User: The target is an ASCH domain-containing protein: MNEIFFPSQYKKALVTGAKNTTIRIGNERGKYAIGKTYSAKSYTGRDWNLRVKILKITQTTLGGLLQYGIPKRSIETIQKKENIALNEKVELVRFETQSS
The starting minibinder is: MTLDEAEEELIKLAIKLANELREKLKDEEEFEVEIFVTFLVDGELITFDLFHVFKDGKLLVEITAKDANGNYIDFYVLIYVGPDDAKVLGVPH

Predicted structure:
């Protein structure tokens, strides 16, 4: 079973199911397979005893996320934080949390 | 101070402490050190958690922040600290 990493602040939202998408950029693209279940951990390796099953992966660009319901403000925040162009290739990964 | 000013200071502190920890704990194959720093940010007390982890030959620092009620605020920094360099890493959204 492979791992999937998230910022620690998302743990509660992941556990409750309130967060069910993640946007992957650069070397994080192509890591995940539809239908596969991953062990969710923090980037420092904390094991949350949480499983995440990949439901859908959409190949698009940062700007193209608008067509998939990602708010423009969120796209602008990502662009600023990651210092990337709107034509940067991204993956919109949709998943469900599974009971531990 | 502002949140941006706090971020700048915390990155400097995290890297400095990472280098000191690497030297002081050079014989350890793994370590975890957690440091809490509280700043007054835009009139609110915000506590930052600097979590230094050395594992598998890599030193990472994860910085998160909570308000006085213990709720995470919109703040996250992940830093790789190598022997000769340091880099703030991009993280998924």
């Amino acid at each position: 079973m492979n791992e999937i990493f998230f910022p620690s602040q998302y743990k509660k939202a992941l556990v409750t199911g309130a967060k069910n998408t993640t946007i992957r950029i650069g070397n994080e693209r192509g890591k995940y397979a539809i239908g596969k279940t991953y062990s969710a951990k923090s980037y420092t390796g904390r094991d949350w005893n949480l499983r995440v099953k990949i439901l859908k992966i959409t190949q698009t660009t940062l700007g193209g996320l608008l067509q998939y319901g990602i708010p423009k403000r969120s796209i602008e925040t990502i662009q600023k934080k990651e210092n990337i162009a709107l034509n940067e290739k991204v993956e919109l990964v949709r998943f469900e949390t599974q009971s531990s | 101070m502002t949140l941006d000013e706090a971020e700048e200071e915390l990155i400097k502190l995290a890297i400095k402490l990472a280098n000191e920890l690497r030297e002081k704990l050079k014989d350890e194959e793994e370590f975890e050190v957690e440091i809490f720093v509280t700043f007054l940010v835009d009139g609110e007390l915000i506590t930052f958690d600097l979590f230094h982890v050395f594992k598998d030959g890599k030193l990472l620092v994860e910085i998160t922040a909570k308000d006085a009620n213990g709720n995470y605020i919109d703040f996250y920094v992940l830093i790789y600290v190598g022997p000769d360099d340091a880099k703030v890493l991009g993280v998924p959204h």

Expert: All structures and binding outcomes here are predictions, with no affinity measurements behind them.

User: What does swapping E to D at position 29 of the binder do?

Expert: E29 lies in a loop with no lasting hold on the target, and the swap is predicted to be neutral. D29 keeps the charge and likewise stays out of the interface.

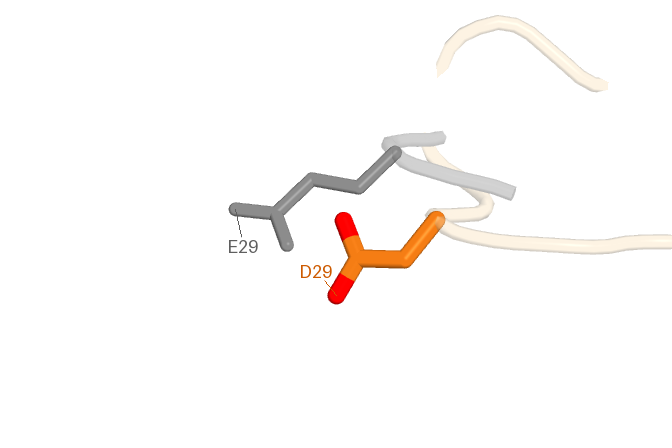
E to D at position 29, with the old side chain gray and the new one orange; target residues, blue in close-ups, are too distant to appear. Only one of the repeated predictions is pictured each time, with dashes for its possible hydrogen bonds; the description keeps to bonds found in a majority of the models.

User: And E to Q at position 34?

Expert: E34, on the first strand, forms a salt bridge with target R46. Predicted affinity is about the same, so E34 stays. The uncharged Q34 only grazes R46, suggesting that this bridge contributes little.

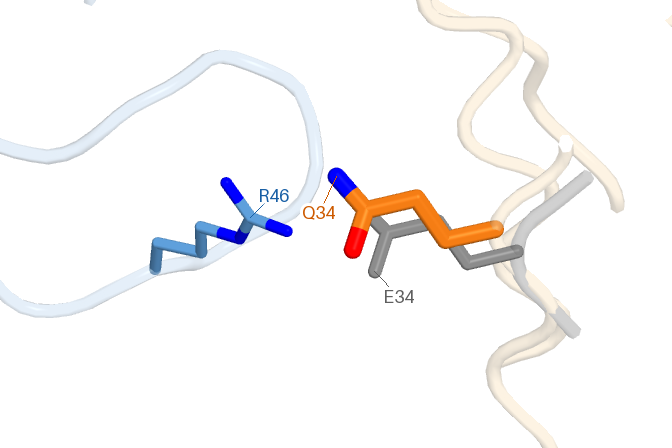
E to Q at position 34, beside target R46.

User: What about E to Y at position 62?

Expert: From the third strand, E62 hydrogen-bonds to the backbone and side chain of target S8 and rests against target T44. The modelled interaction gets much weaker. The variant cannot be placed reliably, so its contacts are unknown, but a bulky ring probably cannot reproduce the carboxylate's bonds.

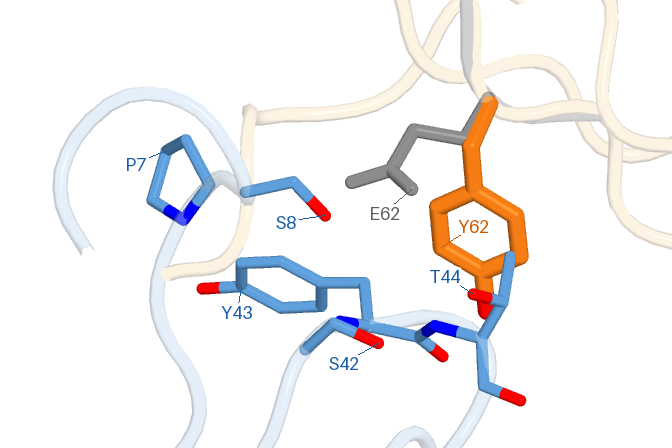
E to Y at position 62, overlaid on the earlier pose near target S8 and T44.

User: How does V to A at position 91 fare?

Expert: V91, in the binder's tail, brushes target Y43 and E82. Predicted binding is essentially unchanged, and the baseline keeps valine. A91 skims target P7 and E82, so neither side chain seems to supply much grip here.

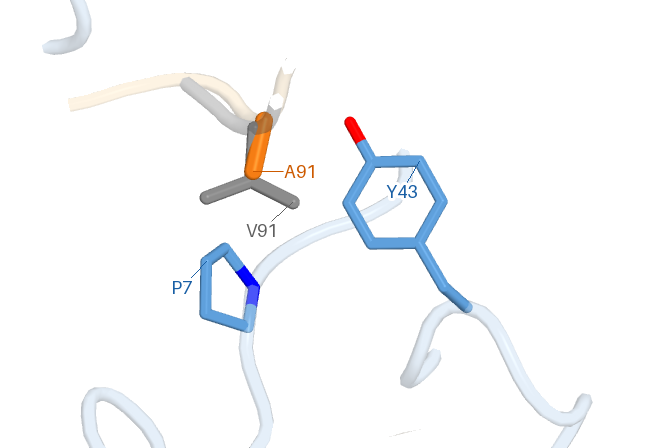
V to A at position 91, with target P7 and Y43.

User: What happens with E to Q at position 62?

Expert: This replaces the glutamate that bonds to target S8 and touches T44. Predicted affinity is lower, and no dependable binding arrangement emerges. Glutamine is nearly the same size but uncharged, with a hydrogen-bond donor replacing an acceptor oxygen, so shape alone appears insufficient.

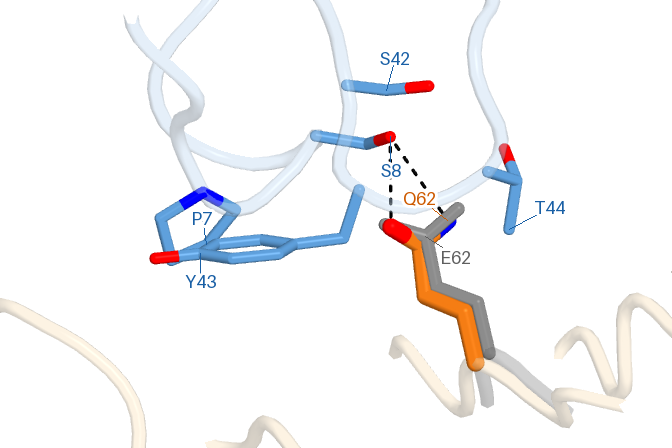
E to Q at position 62, near target P7, S8 and T44.

User: And E to R at position 62?

Expert: The same contacts with target S8 and T44 are involved. The swap is computed to be strongly unfavorable, leaving the binder's placement uncertain. Arginine is long, positive and a hydrogen-bond donor, likely a poor match where S8 offers donors of its own.

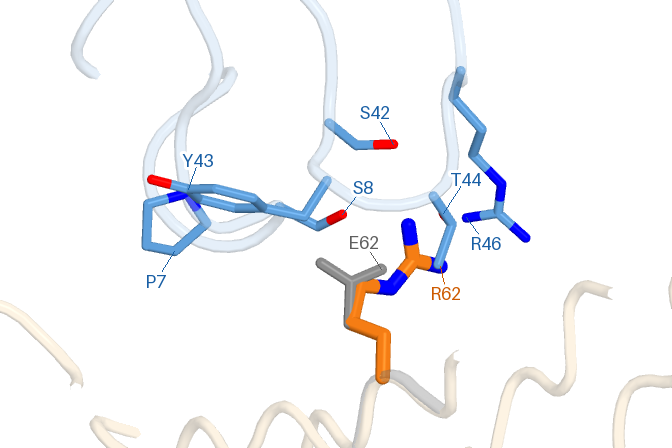
E to R at position 62, superimposed on the earlier pose with target S8, T44 and R46.

User: What does F to N at position 75 do?

Expert: F75 is a loop residue in only glancing contact with target Q9. The swap is predicted to impair binding severely, and the model settles on no trustworthy complex. That faint contact doesn't explain the loss; perhaps the ring supports the binder's own structure.

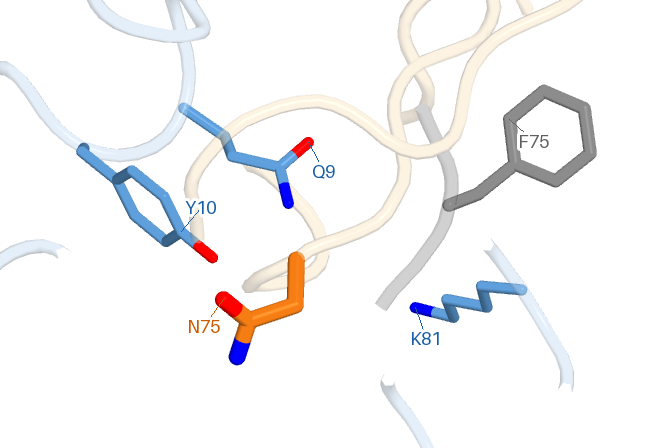
F to N at position 75, overlaid on the earlier pose beside target Q9, Y10 and K81.

User: How about P to A at position 92?

Expert: P92, in the tail, nestles against target P7, R24 and Y43. The modelled interaction gets much stronger, and this variant becomes the baseline. A92 still touches R24 and hydrogen-bonds through its backbone to Y43, while binder V91 gains a backbone bond to target E82. Replacing proline frees a backbone NH and relaxes the chain, which may let the tail settle into these bonds.

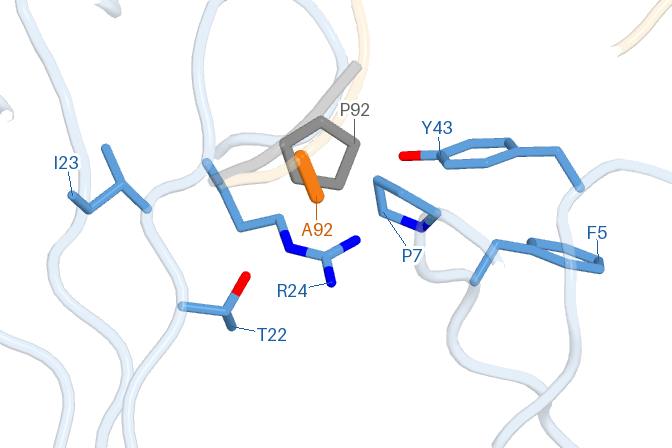
P to A at position 92, among target P7, R24 and Y43.

User: What comes of E to P at position 62?

Expert: In this baseline, E62 still bonds to target S8 and leans on T44. The swap is predicted to be highly deleterious, with no reliable docking geometry. Proline lacks the carboxylate and may also distort the strand.

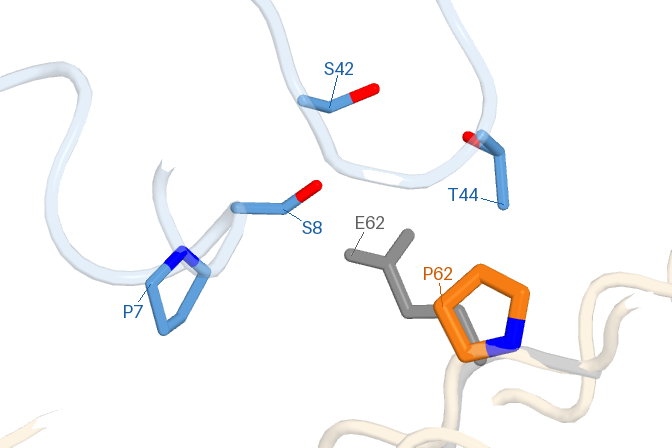
E to P at position 62, superimposed on the earlier pose near target S8 and T44.

User: And N to D at position 69?

Expert: N69 sits in a loop without persistent target contacts. Predicted affinity holds level, and the swap is not kept. D69 finds no partner either, so its charge is probably too remote to matter.

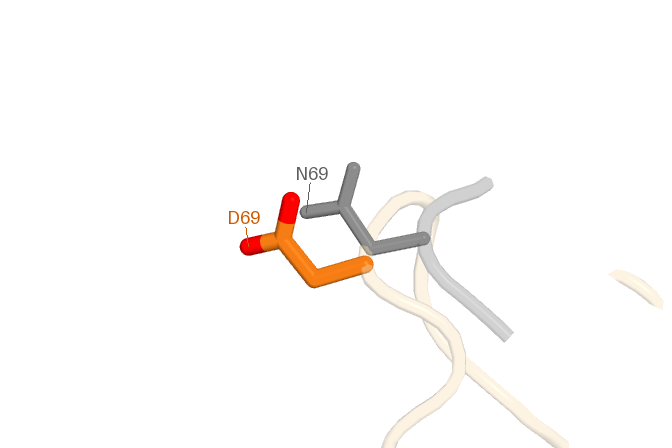
N to D at position 69, with no target residue near enough to show.

User: What about F to E at position 51?

Expert: F51, on the second strand, lies against target T44 and R46. The swap is predicted to improve binding and joins the baseline. E51 hydrogen-bonds to T44 and forms a salt bridge with R46, which also gains a bridge to binder E32. A carboxylate plausibly complements this hydroxyl and positive charge better than a nonpolar ring does.

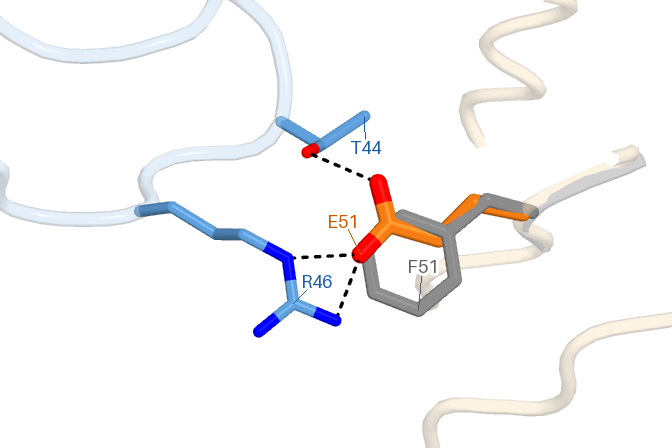
F to E at position 51, with target T44 and R46.

User: How does V to P at position 91 turn out?

Expert: V91 now rests on target P7 and Y43, with its backbone bonded to target E82. The modelled interaction gets weaker, so valine stays. P91 retains only the Y43 contact, and binder H93 loses touch with target K81. Proline's missing NH is a likely cause, since alanine, which has one, is tolerated, albeit in the starting design.

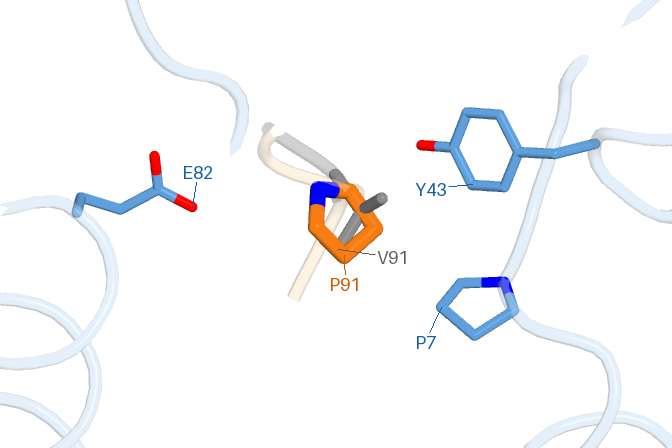
V to P at position 91, beside target P7, Y43 and E82.

User: What does E to D at position 29 do on this baseline?

Expert: E29 still has no regular partner on the target. The swap is again computed to be neutral and is left out. D29 has none either, so shortening this loop side chain seems immaterial.

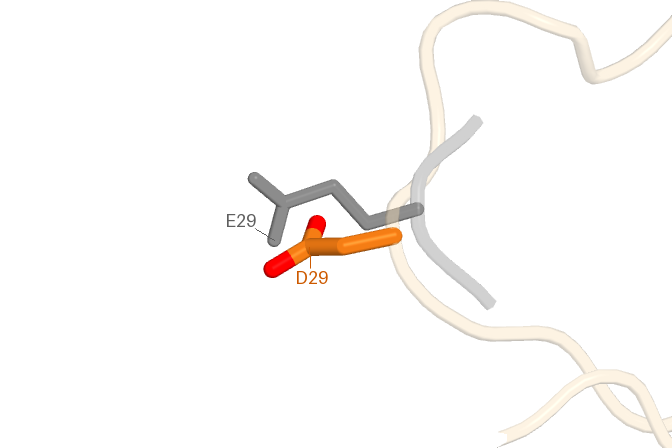
E to D at position 29, with no target residue within drawing range.

User: And E to R at position 32?

Expert: E32, on the first strand, has a salt bridge to target R46. Predicted affinity is higher, making this the baseline. R32 hydrogen-bonds to the backbone of target T44 and lies against R46 despite their like charges. Its reach to that backbone may outweigh the repulsion, which binder E34 and E51 could soften.

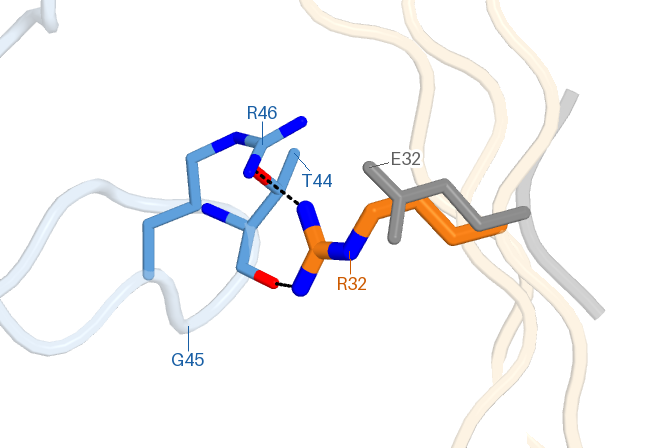
E to R at position 32, near target T44, G45 and R46.

User: What happens with L to W at position 78?

Expert: L78, on the fourth strand, presses against target Y43. Predicted affinity is far lower, so leucine remains. W78 still meets Y43, and binder Y76 now does too. These contacts don't account for the drop, though the larger ring may fit awkwardly.

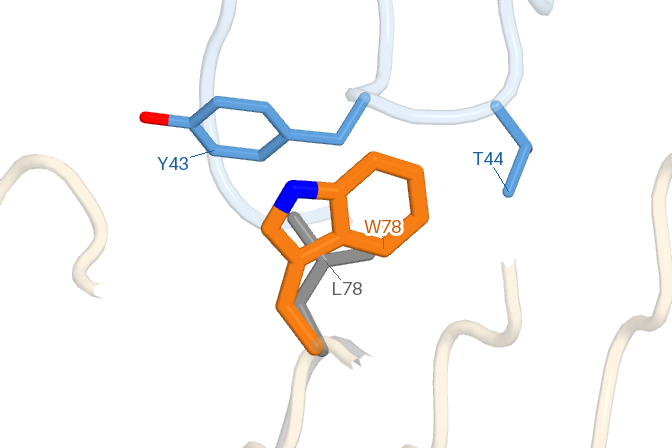
L to W at position 78, with target Y43 and T44.

User: How about R to Y at position 32?

Expert: R32 bonds to the backbone of target T44 and flanks R46. The swap is computed to be unfavorable, and arginine stays. Y32 touches and hydrogen-bonds to R46 but, like glutamate, misses the T44 backbone, suggesting that this bond is arginine's advantage.

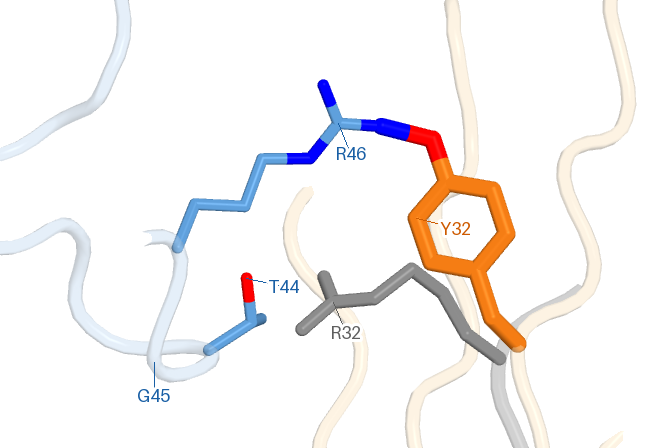
R to Y at position 32, beside target T44, G45 and R46.

User: Which design comes out best overall?

Expert: It combines P to A at position 92, F to E at position 51 and E to R at position 32. Its interface is modelled with confidence, and its predicted binding is much stronger than at the start.

Its sequence is: MTLDEAEEELIKLAIKLANELREKLKDEEEFRVEIFVTFLVDGELITFDLEHVFKDGKLLVEITAKDANGNYIDFYVLIYVGPDDAKVLGVAH

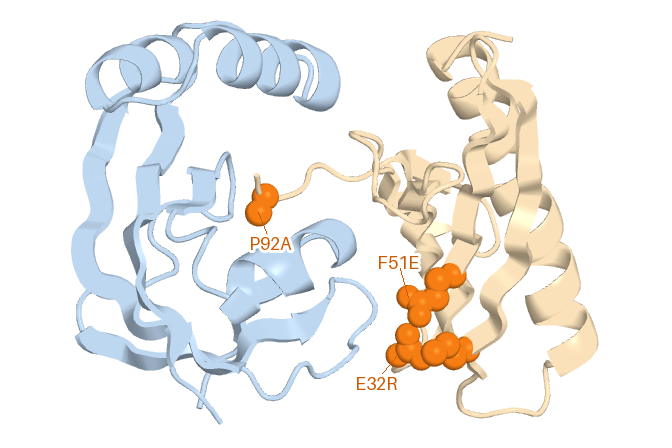
The final complex, with the target pale blue, the binder pale orange and side chains that differ from the start as orange spheres.

User: What does this target want from a binder?

Expert: The predictions favor glutamate at binder position 62, bonding to target S8. Around target T44 and R46, they favor polar partners: glutamate at 51, and arginine at 32 to reach the target's backbone. The charge at 34 appears dispensable, at least in the starting design.

In the tail, they favor free backbone NH groups, with binder V91 bonding to target E82 and a small A92 to target Y43. Binder H93 bonds to target T22, I23 and E82, binder Y72 and Y76 cover target Q9, and binder D4 and D74 pair with target K80 and K81 respectively, though no variant tests those residues.

The predictions also favor keeping a moderately sized leucine at 78 against target Y43, and phenylalanine at 75. They argue against tryptophan at 78, asparagine at 75, proline at 91 or 92, and giving up the carboxylate at 62, even for glutamine.